# A minibinder for a Microbacteriaceae polymerase nucleotidyl transferase domain-containing protein

Target sequence: MSTTAQQASAPRPPGRGETLDVVVARAGDLRRALAPLGARSISVFGSVARRSERPDSDVDLLVDLEADVGLFALLRMQGIAQEILGMSVDLVPRADVKADIAKSIAKDEIRL

Starting binder: PRSRIYFFQKYYGMDEKSIAKEFAKELKKMKDDEEKEEAFRLLEEVFPDDYDFFYELLKALKQ

A model of the two together, with the target as the first chain:
Amino acid sequence: MSTTAQQASAPRPPGRGETLDVVVARAGDLRRALAPLGARSISVFGSVARRSERPDSDVDLLVDLEADVGLFALLRMQGIAQEILGMSVDLVPRADVKADIAKSIAKDEIRL
Amino acid sequence: PRSRIYFFQKYYGMDEKSIAKEFAKELKKMKDDEEKEEAFRLLEEVFPDDYDFFYELLKALKQ
């Protein structure tokens, strides 16, 4: 592997408020990797969506799941999303969140 | 990765017993011993050193 090629292609770690740009740039990769596992749609929410994250904040992703997707599949999806983004991810199914959290998500959700 | 128990409490309002029971239900549906072993390895990775979770999980599996 050439160090020159890697330097030219590797994204730098985002600064505060820039994490959303990285997530949006990788949205296609996320959809392609997670859809076969049962993710019908993926959104970002929380501090990253508001561009107010701390430097080491988790990326909060909201997913709409096919009916038969279990908890182990969800954990595997989270690992894949973390590999794609190079960041810690909380992967949350929309159908399972409490109503007060769902209202908060609706305010800042960005569909990927 | 940190323990995921805080995540389930925050987003789902579930305690360790309830979360463990849901994972136990999925484990009981698995007929392949290799699949079960892989599932346990994943749980140990996600819930590292979480004695209360694994106590409730094993208890639910004995039911």

All structures and binding outcomes here are computed predictions, with no experimental measurement behind them.

## The target's helical face around L75

The F23P+L42Y variant was predicted to bind the target far worse than the starting design. Binder F23, in helix 2, had packed against target L71, F72 and L75, and binder L42, in helix 3, against target L75 and R76. The mutant could not be placed with confidence. Proline removes an aromatic ring and disrupts a helix, making it the likelier culprit, but neither mutation was tested alone.

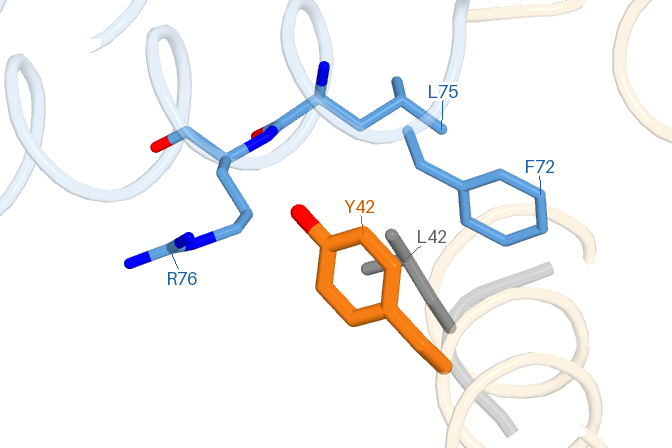
L42Y near target F72, L75 and R76, with the old side chain gray, the new one orange and target residues blue. Each close-up shows one of several predicted models, with close polar atoms joined by dashes; some don't hold up in repeat predictions, and the text doesn't count them.

The predicted effect of L42R on binding was strongly favorable. Arginine exchanged leucine's packing for a hydrogen bond to the backbone of target L75. In helix 1, binder R4 and F8 gained packing on target L75 and L71, respectively, and binder K10 gained a backbone hydrogen bond with target K98. The benefit may therefore have come partly from a better seating of the whole binder. L42R was carried forward.

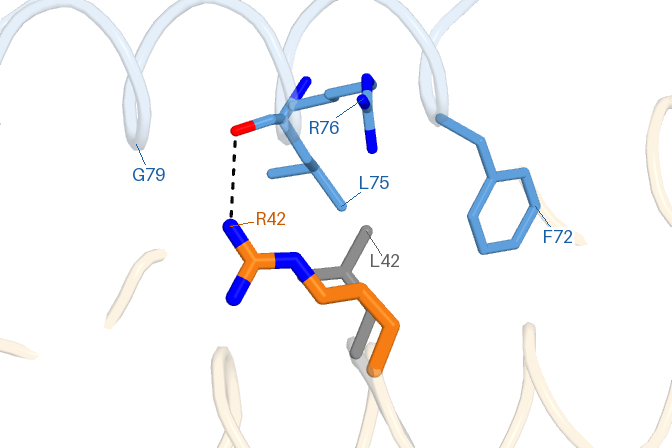
L42R with target F72, L75, R76 and G79.

The R42F substitution reduced predicted affinity relative to that design. Phenylalanine packed on target F72, L75 and R76 but could not make arginine's hydrogen bond. Binder F8 gained target L75, while binder R4 lost it, and binder Y11 and Y12 lost hydrogen bonds to target D90 and the P93 backbone. In this background, the added packing apparently did not cover those losses, and R42 stayed.

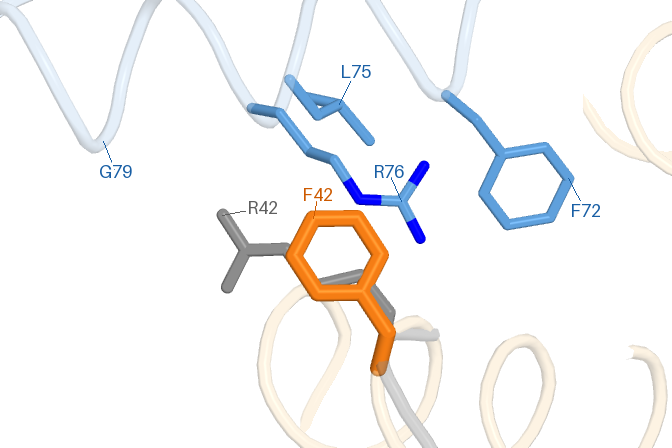
R42F with target F72, L75, R76 and G79.

## The target's D90 strand and the pocket for its F72

R4M+L27F lowered predicted affinity sharply. Binder R4 had formed a salt bridge with target D90 and a hydrogen bond to target Q78; methionine kept only the packing on target L75. In helix 2, binder F27 packed on target F72 as leucine had, but neighboring E26 lost its hydrogen bond to the F72 backbone. Lost polar contacts, crowding by the new ring, or both could have been responsible.

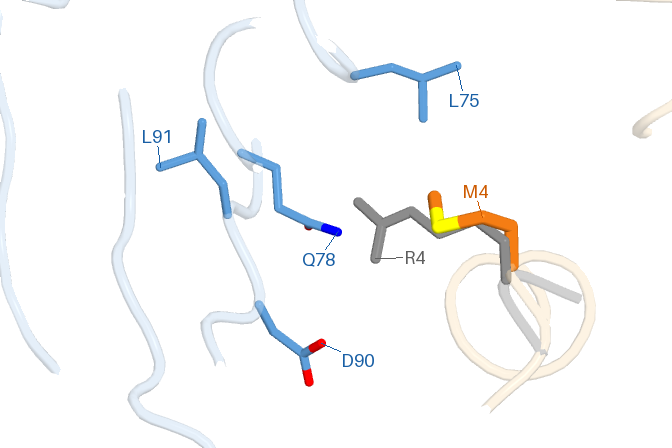
R4M with target L75, Q78, D90 and L91.

The modeled complex suggested that F7Y+L27Y loosened binding compared with the best design so far. Binder F7 had lain across target D90, L91 and V92; tyrosine added a hydrogen bond to the L91 backbone but left V92. Binder Y27 still packed on target F72. Binder R4 gained a hydrogen bond to the target V89 backbone, while R4 and F8 lost packing on target L75 and L71, and binder Y12 lost its bond to target P93. Helix 1 may have shifted, though the two mutations could not be disentangled.

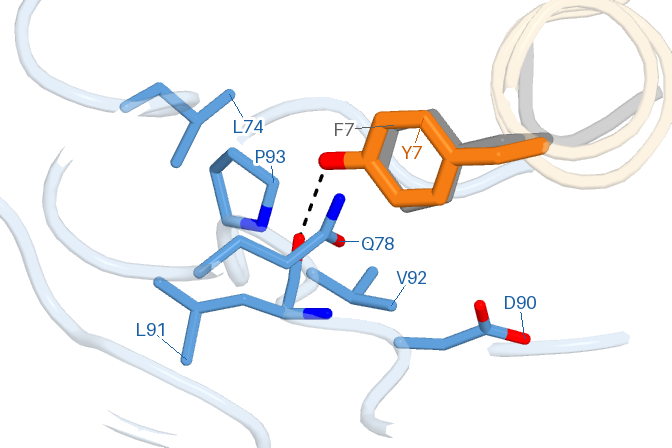
F7Y with target L74, Q78, D90, L91, V92 and P93.

The predicted outcome of F8M+A39V was a large loss of binding. Binder F8 had packed on target L71, and A39, in helix 3, on target F72. No reliable complex emerged for the mutant. Methionine gives up a rigid aromatic surface, and branched valine needs more room than alanine and suits helices less well, so either change was a plausible cause.

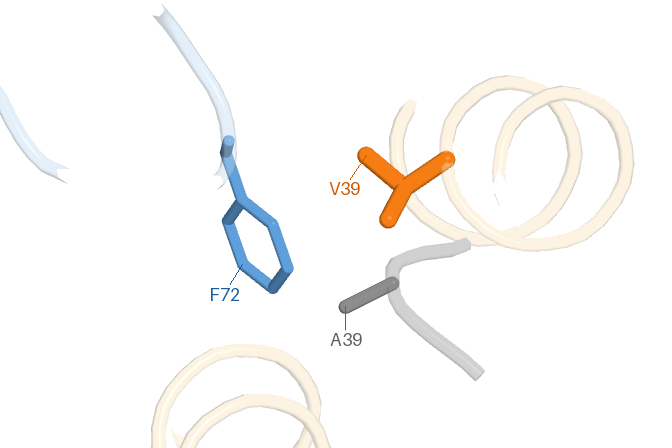
A39V with target F72.

The E26D variant was predicted to bind far worse, and its position on the target was uncertain. Binder E26 had packed against target G70, L71 and F72 and hydrogen bonded to the backbone of the last two. Aspartate keeps the charge but is one methylene shorter, which suggests that reach mattered here, perhaps along with glutamate's greater preference for helices.

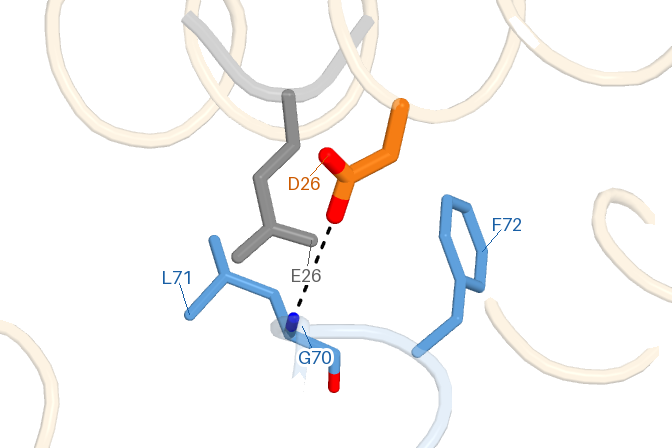
E26D with target G70, L71 and F72.

## The target's P93–K98 segment and the contact from helix 3

The effect of Y12M on modeled binding was favorable. Binder Y12, in helix 1, had packed on target P93, D96 and V97 and hydrogen bonded to the P93 backbone. Methionine kept only the packing on P93 and D96. Binder Y6 gained hydrogen bonds to target D58 and D90, while R4 lost its packing on target L75. A slimmer, flexible side chain may have let the helix settle more comfortably. This became the best design so far.

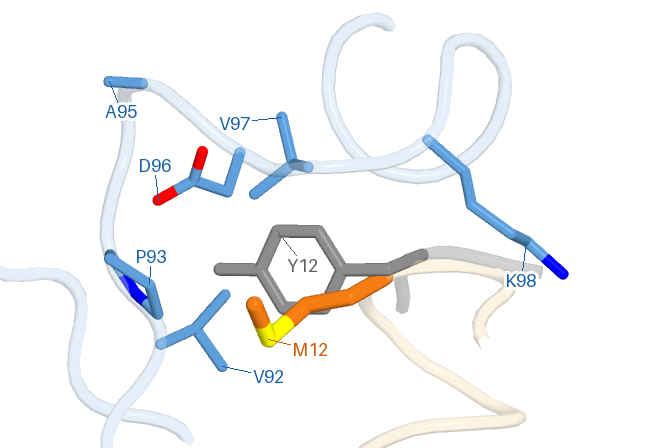
Y12M with target V92, P93, A95, D96, V97 and K98.

The Q9S substitution was essentially neutral for predicted affinity. Both glutamine and serine at this helix 1 position only grazed target K98, so there was little direct contact to lose. Binder Y6 gave up its hydrogen bond to target D90 without evident cost. The mutation was not kept.

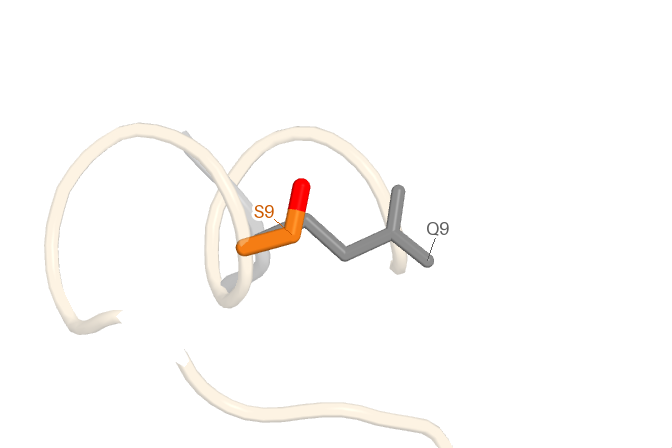
Q9S, with no target residue near enough to be drawn.

Q9R+R42F raised predicted affinity over the best design so far. Binder R9, like glutamine, only brushed target K98. Binder R42 had by then retained just a marginal contact with target R76, whereas phenylalanine packed on target F72 and L75. Binder Y6 lost its hydrogen bond to target D58, and E26 its packing on target L71.

R42F had been unfavorable earlier, when arginine still had a backbone hydrogen bond to lose. That difference could explain the reversal, but so could a contribution from Q9R or the presence of M12. Both mutations were carried forward.

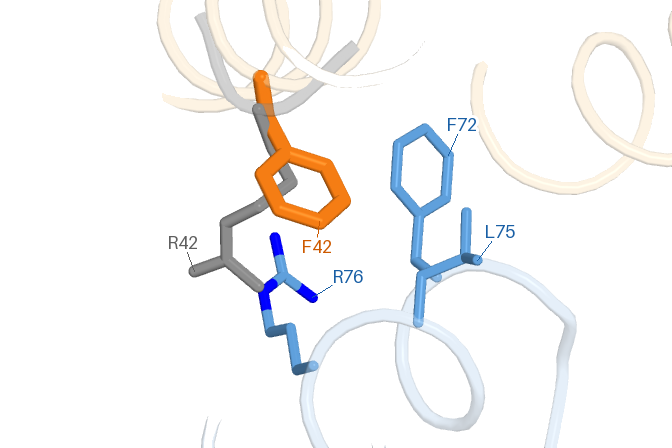
R42F with target F72, L75 and R76.

## Around target F72, Q78 and D90

The modeled complex suggested that L43F greatly weakened binding. In helix 3, binder F43 packed on target F72 just as leucine had, while nearby binder V46 lost target L75. The larger ring probably crowded an already filled site and disturbed the neighboring packing, so leucine stayed.

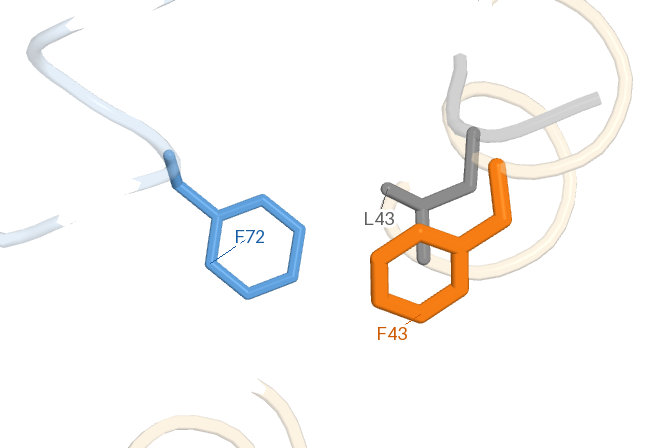
L43F with target F72.

The outcome of R4A was no real change in predicted binding. Alanine made no persistent target contact, giving up binder R4's salt bridge with target D90 and hydrogen bond to Q78. Binder Y11 gained packing on target D60, and binder V46 lost target L75. Arginine's polar contacts apparently brought little net benefit, as can happen when such groups interact equally well with water. R4 was retained.

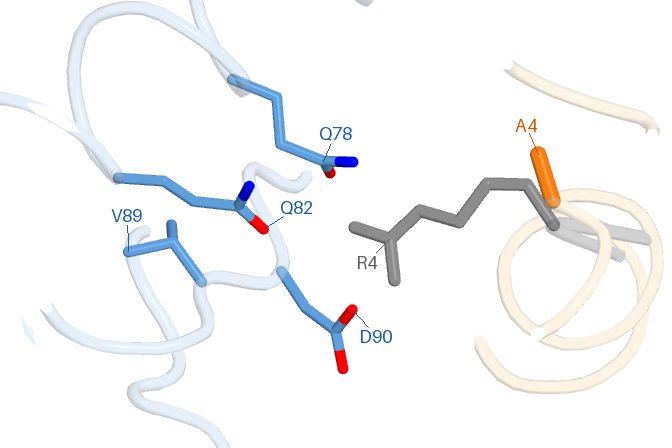
R4A with target Q78, Q82, V89 and D90.

The F7R+A39S variant was predicted to bind worse. Binder R7 formed salt bridges with target D58 and D90, but lost phenylalanine's packing on target L91 and V92. Binder S39 still touched target F72. Binder R4 lost both polar contacts and F8 left target L71, although binder E26 and F47 gained packing on target L71 and L75, respectively. The new salt bridges may have been a poor exchange for nonpolar packing, but a serine hydroxyl beside target F72 could also have been costly.

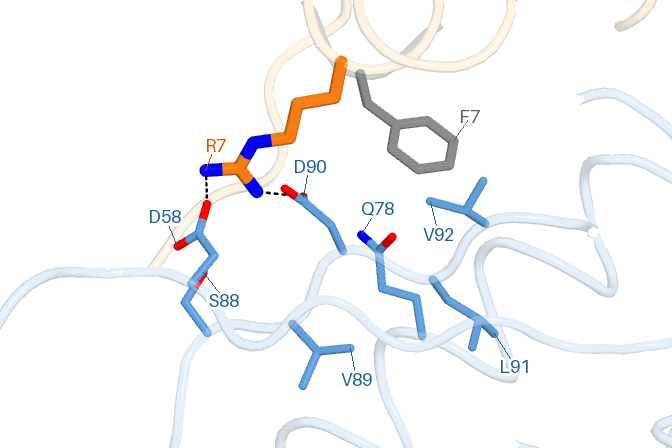
F7R with target D58, Q78, S88, V89, D90, L91 and V92.

The predicted effect of M30L on binding was neutral. Binder M30, in the loop between helices 2 and 3, had packed on target F72, whereas leucine made no lasting contact. With several other binder side chains surrounding that ring, this one seemed dispensable. The best design so far kept methionine.

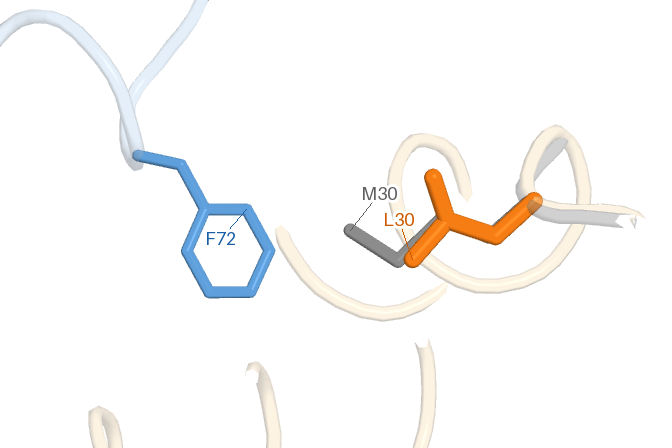
M30L with target F72.

The R4M substitution, this time alone, reduced predicted affinity. Methionine lost binder R4's interactions with target Q78 and D90 and only skimmed target L75 and Q78. Since alanine had lost the same polar contacts without penalty, their absence could not be the whole explanation. A long nonpolar side chain with little to pack against may have been less suitable than a small one.

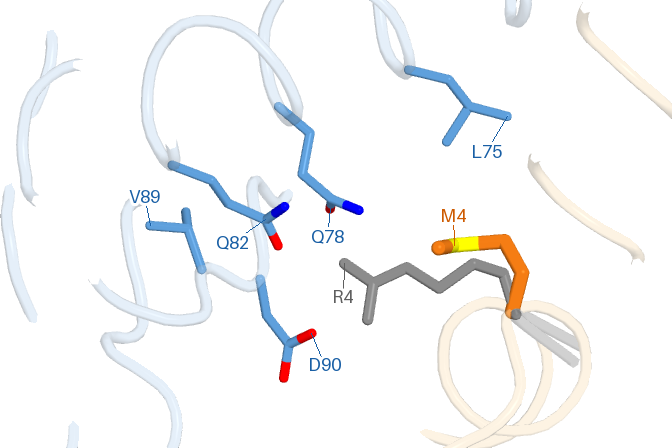
R4M with target L75, Q78, Q82, V89 and D90.

## The contacts beside target L71

E22M lowered predicted affinity substantially. Glutamate and methionine at this position in binder helix 2 both packed on target L71, and the contacts did not explain the loss. Glutamate's charge might have helped stabilize the binder itself, but that remained conjecture.

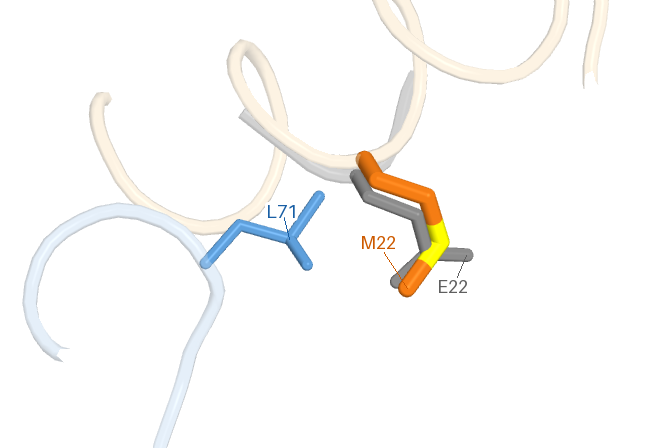
E22M with target L71.

The modeled complex suggested that F7L+F8A loosened binding considerably. Binder L7 kept contact with target D90 but not L91 or V92, and A8 lost phenylalanine's packing on target L71 and L75. Binder R4 also lost its polar contacts, and K10 its backbone hydrogen bond with target K98. Together, the two rings appeared to seat helix 1 across the target's strand and helix, though their separate contributions were unresolved.

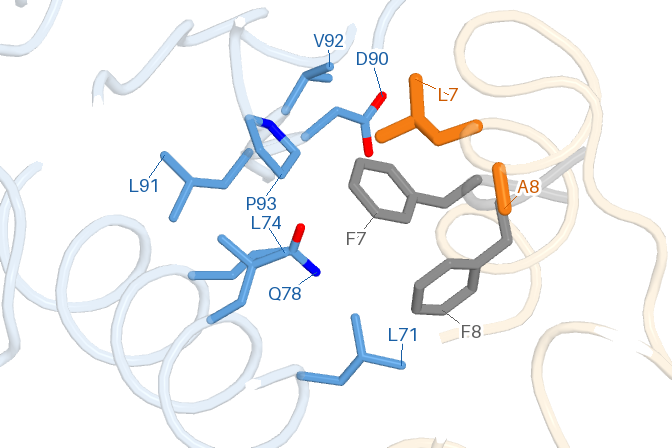
F7L+F8A with target L71, L74, Q78, D90, L91, V92 and P93.

## What the target wants from a binder

The best design overall differed from the start by Q9R+Y12M+L42F. It was predicted to bind far better than the starting design, with a confidently modeled interface.

Final binder: PRSRIYFFRKYMGMDEKSIAKEFAKELKKMKDDEEKEEAFRFLEEVFPDDYDFFYELLKALKQ

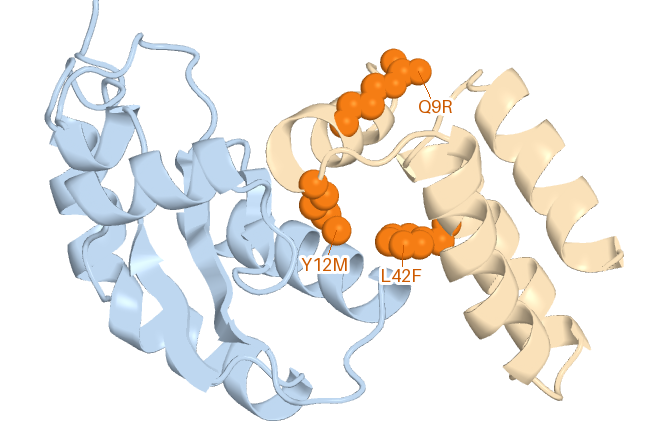
The final complex, with the target pale blue, the binder pale orange and side chains differing from the start shown as orange spheres.

The predictions favored a close, largely nonpolar fit around target L71, F72 and L75, supplied by binder F8, I19, F23, L27, A39, F42, L43 and V46. Leucine was preferred to phenylalanine at binder position 43, and designs with aromatics at 27 or larger residues at 39 also fared worse, though always alongside another mutation. Position 42 depended on context: arginine was favored when it reached the target backbone, and phenylalanine later, together with R9 and M12. Glutamate was favored at binder 26, where it hydrogen bonded to the target backbone, and at 22, for less clear reasons.

Along the target's D90–K98 stretch, the predictions favored phenylalanine at binder position 7 and methionine over tyrosine at 12. Binder Y11, never mutated, packed on target F45 and V92 and hydrogen bonded to D60, D90 and K98. There was more freedom at binder 9 and 30, and position 4 accepted arginine or alanine better than methionine.

The changes to avoid, on these predictions, were shortening binder E26, replacing E22 with methionine, adding bulk at 43 and, less certainly, putting proline in helix 2 or giving up the phenylalanines at 7 and 8. An extra hydrogen bond or salt bridge did not by itself ensure better predicted binding.